# Editing a nanobody against an ArsR family regulator

The target was a DNA-binding transcriptional regulator of the ArsR family, from Actinomycetes.

Target sequence: MTHVADLHTVLAALAEPVRLEMTRRLFVTGEAVGCAALYDTVTKATASHHFKILREAGIVERHALGQGAAYTLRFEEVEAAYPGLLAAVLNAAPTR

Starting nanobody, numbered sequentially along the chain: EVQLVESGGGLVQAGGSLRLSCVASGIIVEKHQMAWYRQPPGNERDWVATILKSVALYADSVKGRFTVSRDNAKNTLYLQMNSLEPEDTATYYCWDTTSKIWGQGTLVTVSS

Modelled complex:
């Protein structure tokens, strides 16, 4: 069972623009099938690296879905650990 | 079975305001992740706002002008739209992200 990391680790995971946008998209969509829906400007290998960082920080969770994976935001767990953090960070981020 | 019914659309002059409503049945709006999308004429649906629990998130194009909210007693989601611009002209849709159900849409036309 993965818990939400300490604040430093969570903030570091969210500080990178690609990971911030991935997190924002997961909040908006609720679930993403495959990582391609969550990035536009990076390679698949780079996107997988970013998801690993988010998952290890306890921010996202990966599930098997058919041939690929689905990703969800661990909203309740992050909100419980750091009330108001996601709202402040995600609303401050430009959506381009 | 889940139904979402939007209302409150219409014609408004630039700078004006409208409040859209989305009345839900078959779900409890308070417990679901709810959203507004809009489809401008001839274009794809664009995300507008999402609300889950006490957290609301907005597209950059509407931040500061639009507010999503809900009335749990009426099982209703709202979109308050202020300072409307012609670019806000679209069919607005209520979306239940949790159950993946769309409403029928309500047309908003903003004239210059």
């Amino acid at each position: 069972m993965t818990h939400v990391a300490d604040l430093h680790t969570v903030l570091a995971a969210l500080a990178e623009p690609v990971r911030l946008e991935m997190t924002r998209r997961l909040f908006v969509t609720g679930e993403a099938v495959g990582c391609a829906a969550l990035y536009d400007t990076v390679t698949k290998a780079t996107a997988s690296h970013h998801f690993k960082i988010l998952r290890e920080a306890g921010i996202v969770e990966r599930h098997a879905l058919g041939q690929g994976a689905a990703y969800t935001l661990r909203f309740e767990e992050v909100e419980a650990a750091y009330p108001g953090l996601l709202a402040a960070v995600l609303n401050a981020a430009p959506t381009r | 079975e889940v139904q979402l019914v939007e209302s409150g659309g219409g014609l408004v002059q630039a700078g004006g305001s409208l409040r859209l409503s989305c009345v839900a049945s078959g779900i409890i709006v308070e417990k679901h992740q709810m959203a507004w999308y809009r489809q401008p004429p001839g274009n794809e649906r664009d995300w507008v706002a999402t609300i889950l629990k006490s957290v609301a998130l907005y597209a950059d194009s509407v931040k500061g002008r639009f507010t999503v909210s809900r009335d749990n007693a009426k099982n209703t989601l709202y979109l308050q739209m202020n300072s409307l611009e012609p670019e806000d002209t679209a069919t607005y849709y209520c979306w239940d992200t949790t159950s993946k159900i769309w409403g029928q849409g309500t047309l908003v036309t903003v004239s210059s």

Every structure and binding outcome here was computed, and none was measured.

## 1. Gln33Met

Gln33Met, in the binder's CDR1, likely made binding looser than in the starting design. Glutamine had hydrogen-bonded to the backbone of target Phe27 and Val28. Methionine lay against target Phe27 and Gly30 but had no amide to replace those bonds, which may explain the loss. The starting sequence remained the working design.

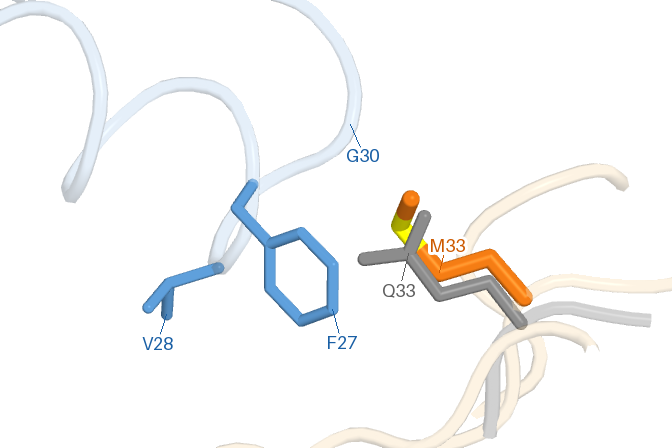
Gln33Met, with the old side chain gray, the new one orange, and target Phe27, Val28 and Gly30 blue. Dashes in these pictures mark polar contacts in a single prediction; a bond that most other predictions lack is treated as absent in the text.

## 2. Gln33Met/Leu57Val

Pairing Gln33Met with Leu57Val in CDR2 was predicted to be a neutral change, and the pair was not kept. Met33 again gave up the backbone bonds, while Val57 retained leucine's contacts with target Phe27 and Leu90 but not Asn91. Since Gln33Met alone had fared worse, the smaller valine apparently offset its cost.

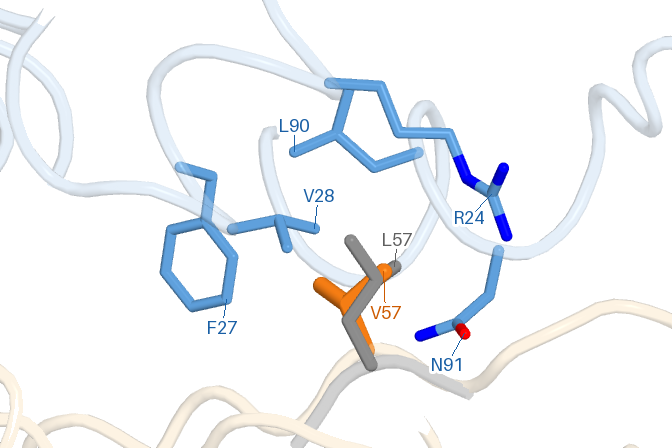
Leu57Val beside target Arg24, Phe27, Val28, Leu90 and Asn91.

## 3. Thr50Ile/Val55Ile/Leu57Glu

Thr50Ile/Val55Ile/Leu57Glu, all within CDR2, was predicted to strongly disfavor binding. The original residues had each touched target Phe27, and the edited binder could not be placed reliably. A charged glutamate beside target Phe27 and Leu90 may have been costly, though this design could not separate the edits.

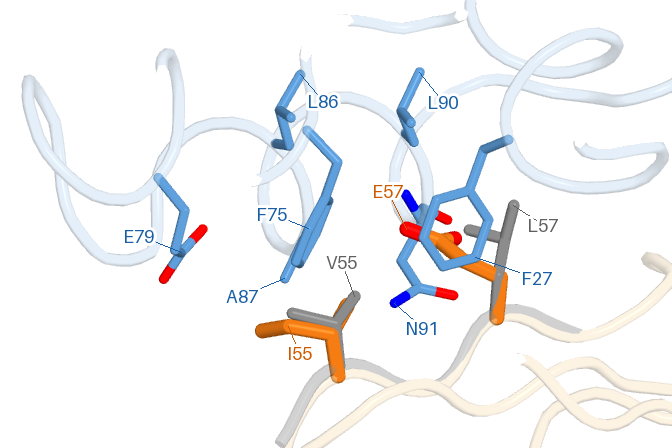
Val55Ile/Leu57Glu overlaid on the earlier pose, near target Phe27, Phe75, Ala87 and Leu90.

## 4. Lys53Arg/Val55Arg

Judged against the working design, Lys53Arg/Val55Arg in CDR2 conferred improved predicted binding. Arg53 preserved lysine's packing against target Phe75 and its salt bridge to Glu76. Arg55 kept valine's contacts with target Phe75 and Ala87 and added a salt bridge to Glu79, although it and binder Leu52 no longer reached target Phe27.

Arginine can lay its aliphatic stem over a nonpolar surface while its tip meets an acid, which plausibly suited this patch. Both edits were carried forward.

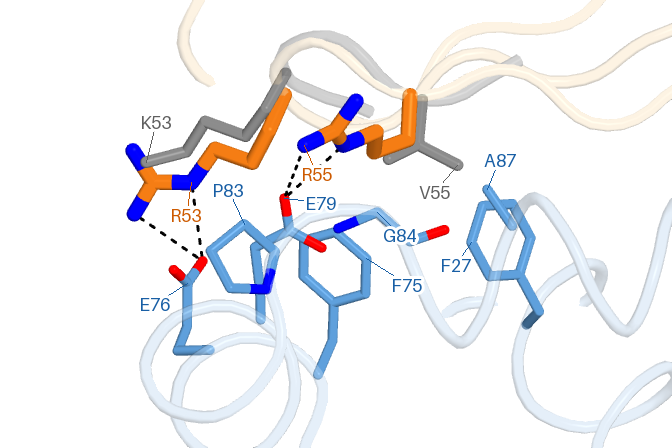
Lys53Arg/Val55Arg with target Phe27, Phe75, Glu76, Glu79 and Ala87.

## 5. Arg55Ile/Tyr58Trp

Arg55Ile/Tyr58Trp in CDR2 was expected to leave the nanobody far less able to bind. Ile55 nestled among target Phe27, Phe75, Leu86 and Ala87 but forfeited the Glu79 salt bridge. Tyr58's backbone had bonded to target Asn91, whereas Trp58 only grazed Arg24, Asn91 and Thr95. Binder Asp60 and Lys63 also lost packing against target Pro94 and Asn91. The added hydrophobic contact apparently could not cover these losses.

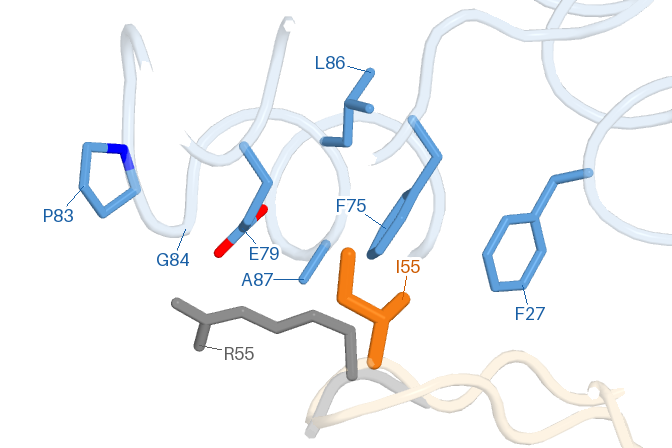
Arg55Ile among target Phe27, Phe75, Glu79, Leu86 and Ala87.

## 6. Thr50Ile

Thr50Ile on its own severely hindered modelled binding. Binder Thr50 had rested against target Phe27, and with isoleucine no dependable pose emerged. Added bulk or the missing hydroxyl could have been responsible. This edit might also have been enough to explain design 3.

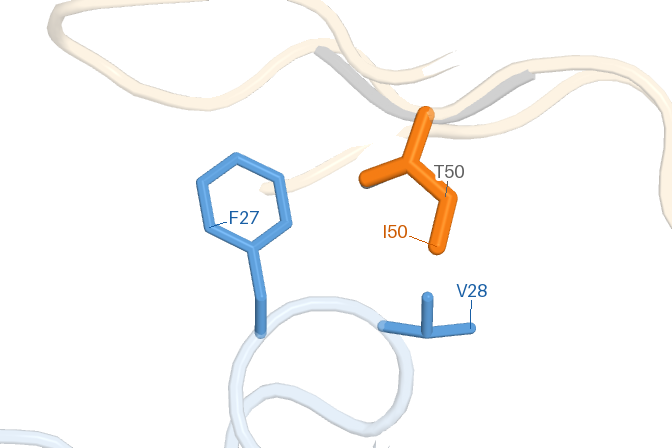
Thr50Ile overlaid on the earlier pose, beside target Phe27 and Val28.

## 7. Leu57Val/Tyr58Arg

Leu57Val/Tyr58Arg gave a binder predicted to be looser than the working design. Val57 kept leucine's partners and added target Ala87, and Arg58 retained the backbone bond to target Asn91. Binder Leu52 regained target Phe27, while binder Asp60 lost Pro94. These contacts did not clearly explain the decline, though design 2 made Tyr58Arg the likelier cause.

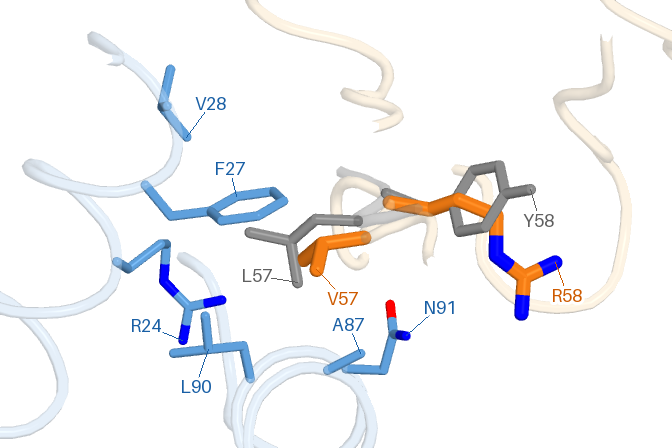
Leu57Val/Tyr58Arg near target Arg24, Phe27, Ala87, Leu90 and Asn91.

## 8. Arg53Ser/Tyr58Ile

Arg53Ser/Tyr58Ile was computed to be a far worse binder, and its placement on the target was uncertain. Serine is short and uncharged, so it presumably could not replace arginine against target Phe75 and Glu76. Removing binder Tyr58, whose backbone had bonded to target Asn91, may also have contributed.

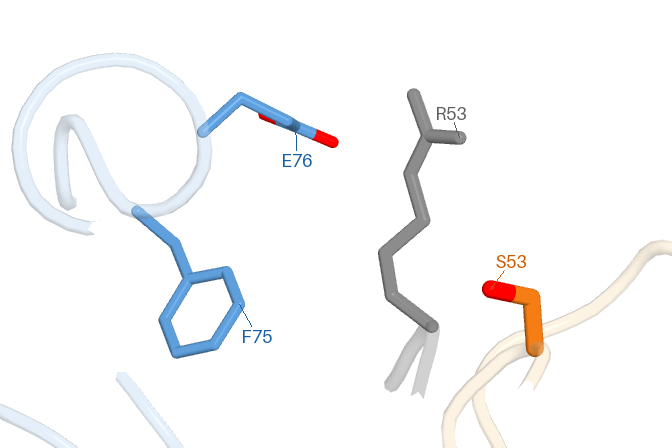
Arg53Ser with target Phe75 and Glu76.

## 9. Thr97Met

Thr97Met, within CDR3, strongly disfavored binding in the prediction. Threonine had sat against target Thr29, and the methionine design yielded no trustworthy complex. A long side chain may not have fitted beside this target loop.

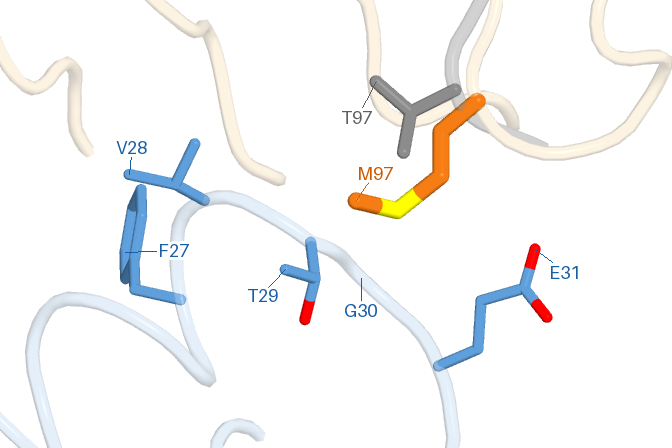
Thr97Met overlaid on the earlier pose, along target Phe27 through Glu31.

## 10. Arg55Gly

Compared with the working design, Arg55Gly conferred greatly diminished predicted binding, with no convincing pose. Glycine removed the side chain that had covered target Phe75 and Ala87 and paired with Glu79. This single edit pointed to the importance of binder position 55, whether through packing, charge or a less flexible loop.

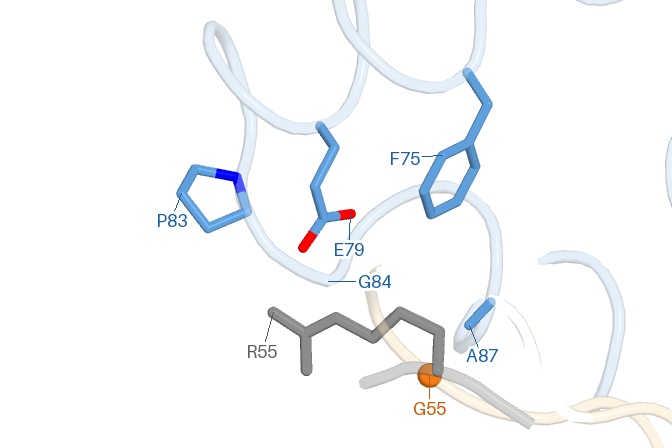
Arg55Gly overlaid on the earlier pose, near target Phe75, Glu79 and Ala87.

## 11. Thr97Ser

Thr97Ser was expected to leave the nanobody about as able to bind as before, and was not adopted. Serine only brushed target Val28 and Thr29, while binder Leu52 regained target Phe27. Read alongside design 9, this suggested that staying small mattered more at position 97 than close packing.

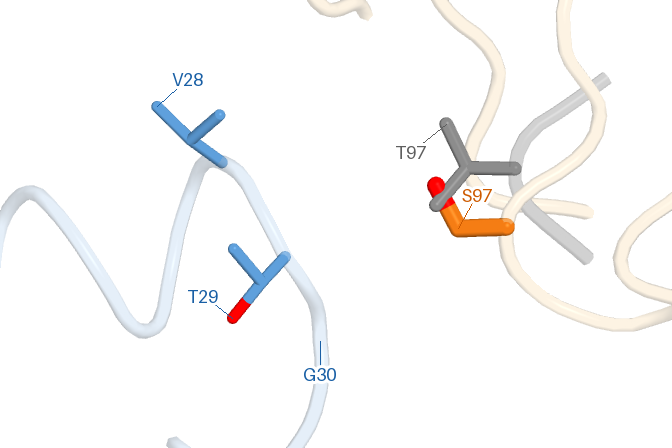
Thr97Ser beside target Val28, Thr29 and Gly30.

## 12. Leu52Phe/Arg55His/Lys100Asn

Leu52Phe/Arg55His/Lys100Asn, spanning CDR2 and CDR3, was predicted to hinder binding severely. No reliable arrangement was found. The edits enlarged a residue touching target Phe75 and replaced the salt-bridge partners of target Glu79 and Glu31. Losing Arg55 was a plausible cause, but no edit was isolated.

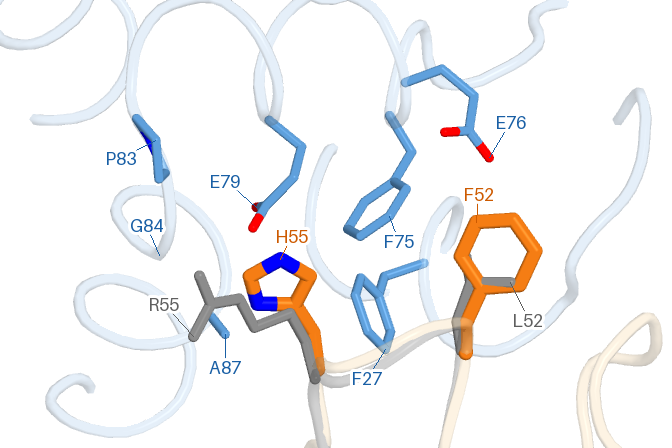
Leu52Phe/Arg55His overlaid on the earlier pose, near target Phe27, Phe75 and Glu79.

## 13. Gln33Ser/Leu52Ile/Leu57Trp

With Gln33Ser/Leu52Ile/Leu57Trp, modelled binding was looser than in the working design. The nanobody took a different pose, in which Ser33 met target His63, Ile52 met target Ala32 and His63, and Trp57 met target Ala32, Leu65 and Ala70. Tryptophan may have been too large for leucine's place beside target Phe27 and Leu90, although the other edits could also have driven the move.

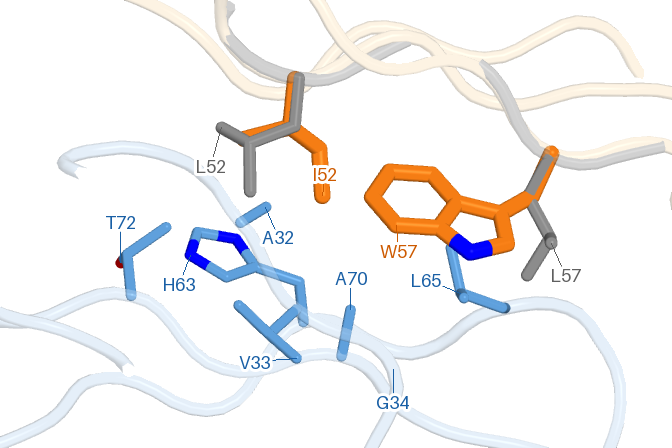
Leu52Ile/Leu57Trp, with the old binder overlaid on the new pose, near target Ala32, His63, Leu65 and Ala70.

## 14. Thr98His

Thr98His in CDR3 was probably neutral for predicted binding, and was not kept. Neither residue made a lasting contact with the target, which fitted the result. Binder Leu52 again picked up target Phe27 without evident benefit.

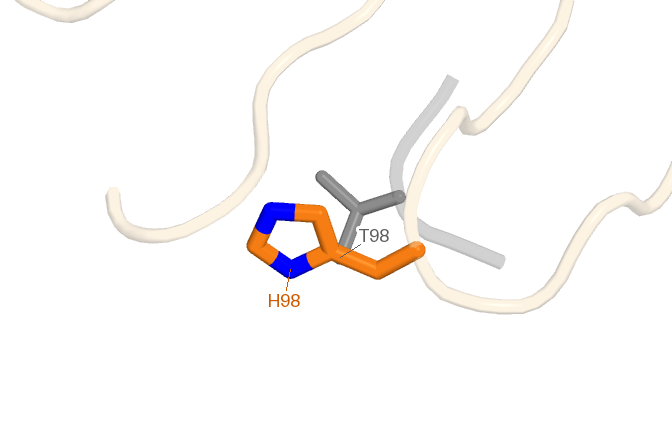
Thr98His, with no target residue near enough to draw.

## 15. Leu52Arg

Leu52Arg, within CDR2, was predicted to favor binding and entered the working design. Leucine had leaned on target Phe75. Arginine lay against both Phe27 and Phe75 and hydrogen-bonded to the target backbone at Leu26 and Phe27. Its length probably let it cover the aromatic rings while donating bonds to backbone carbonyls, showing that arginine can be useful without an acidic partner.

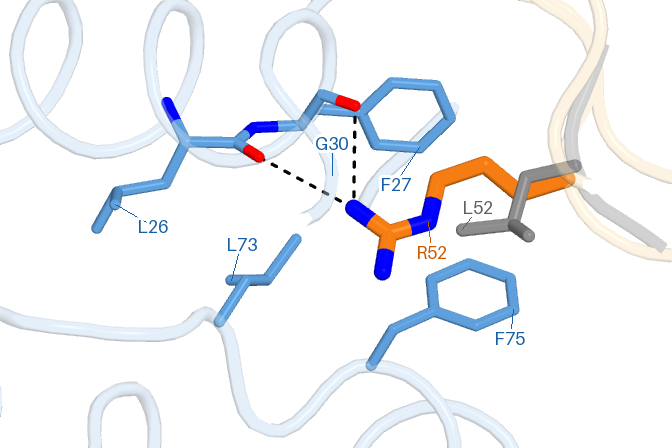
Leu52Arg with target Leu26, Phe27, Gly30, Leu73 and Phe75.

## 16. Arg52His/Arg53His

Against the updated working design, Arg52His/Arg53His conferred sharply diminished computed binding. The complex could not be modelled with confidence. Histidine is shorter than arginine and mostly uncharged at neutral pH, so it probably made a poor substitute both at the backbone of target Leu26 and Phe27 and opposite target Glu76.

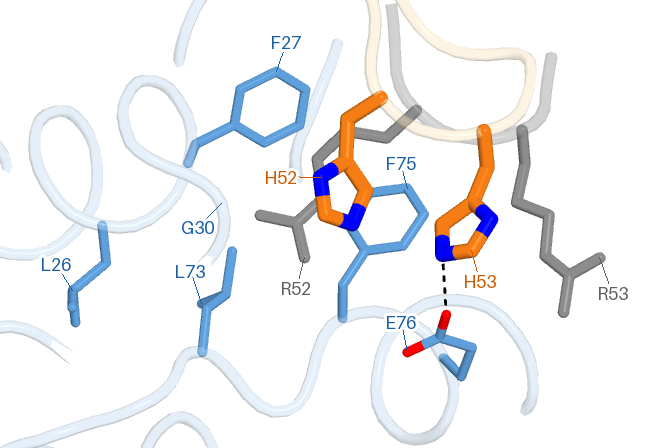
Arg52His/Arg53His overlaid on the earlier pose, near target Leu26, Phe27, Phe75 and Glu76.

## 17. Ala56Val

Ala56Val in CDR2 was expected to leave the nanobody better able to bind, and was carried forward. Both residues bonded to target Asn91 through their own backbone, so the contacts did not explain the gain.

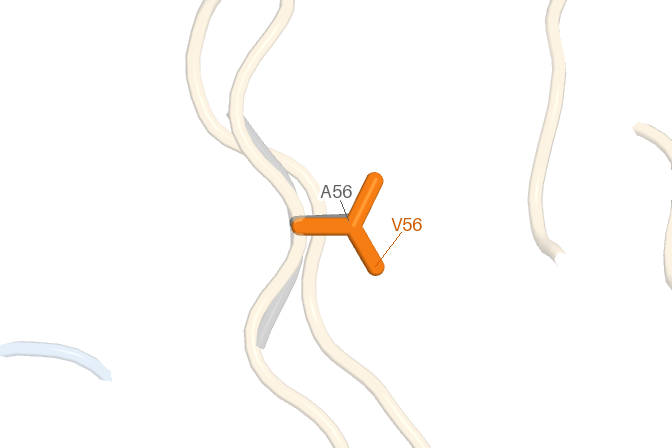
Ala56Val, with no target residue close enough to show.

## 18. Thr50Val/Arg52Trp

For this binder, Thr50Val/Arg52Trp greatly hindered predicted binding. Val50 touched target Val28 as well as Phe27. Trp52 spread over target Phe27, Gly30 and Phe75 but lacked arginine's bond to the Phe27 backbone. Both edits traded polar groups for nonpolar surface, apparently a poor exchange here, though their separate costs were unknown.

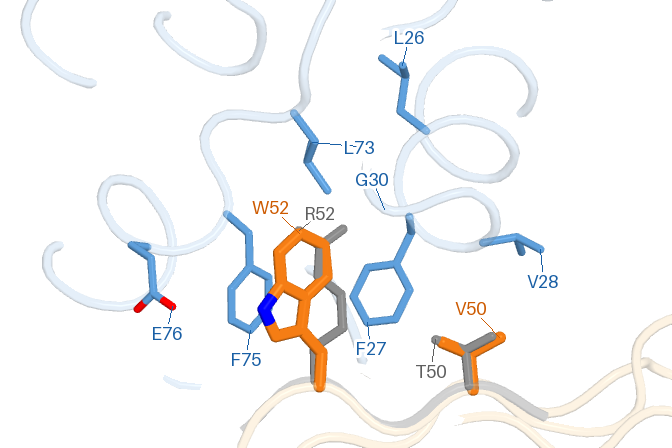
Thr50Val/Arg52Trp beside target Phe27, Val28, Gly30 and Phe75.

## 19. Gln33Gly/Val56Ala/Leu57Val

Gln33Gly/Val56Ala/Leu57Val gave a binder predicted to be tighter than the working design, and replaced it. Gly33 lost glutamine's bonds to the target backbone, Ala56 kept its bond to target Asn91, and Val57 added target Ala87 to leucine's contacts. Binder Thr50 now touched target Val28 and bonded to its backbone, Arg53 gained packing against target Glu76, and Lys100 lost its salt bridge to target Glu31.

Removing glutamine may have let Thr50 take over part of its role, but no single edit could be credited.

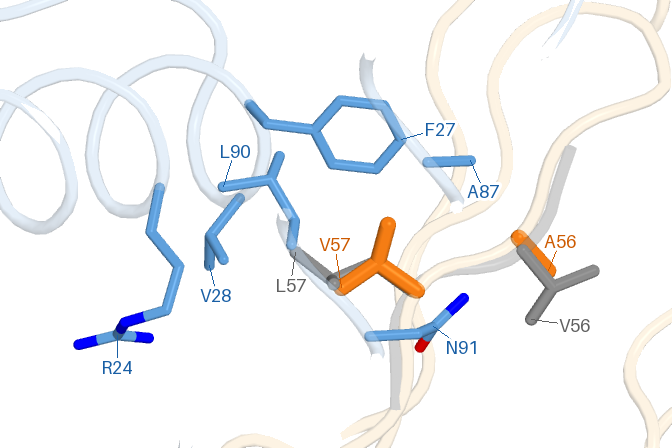
Val56Ala/Leu57Val near target Phe27, Ala87, Leu90 and Asn91.

## The final design and what the predictions favor

Design 19 was the best overall, with a confidently modelled interface and far better predicted binding than the start. It carried Gln33Gly/Leu52Arg/Lys53Arg/Val55Arg/Leu57Val, position 56 having returned to alanine.

Final sequence: EVQLVESGGGLVQAGGSLRLSCVASGIIVEKHGMAWYRQPPGNERDWVATIRRSRAVYADSVKGRFTVSRDNAKNTLYLQMNSLEPEDTATYYCWDTTSKIWGQGTLVTVSS

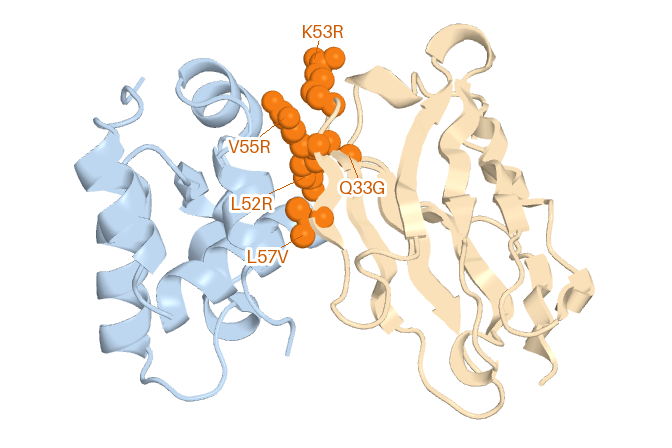
The whole final complex, with the target pale blue, the binder pale orange and side chains that differ from the start as orange spheres.

The predictions favored a CDR2 that covered target Phe27 and Phe75 while satisfying the polar groups around them. Arginine suited binder positions 52, 53 and 55, reaching the target's Phe27 backbone, Glu76 and Glu79, respectively. Position 50 did best with threonine, small and able to hydrogen-bond. Position 57 suited a modest aliphatic residue, valine or leucine, against target Phe27 and Leu90.

Around this core, the binder backbone at 56 and 58 held target Asn91. Alanine or valine served at 56, while every design replacing Tyr58 fared worse, though always with another edit present. Framework Trp47 met target Val28, and framework Asp60 and Lys63 engaged the target's C-terminal stretch. In CDR3, Trp95, Thr97 and Lys100 gathered at target Thr29, with serine tolerated at 97.

The predictions argued against isoleucine at 50, methionine at 97 and giving up Arg55. Less certainly, because the edits came in combination, they also disfavored aromatic residues at 52, shorter residues at 53, and glutamate or tryptophan at 57.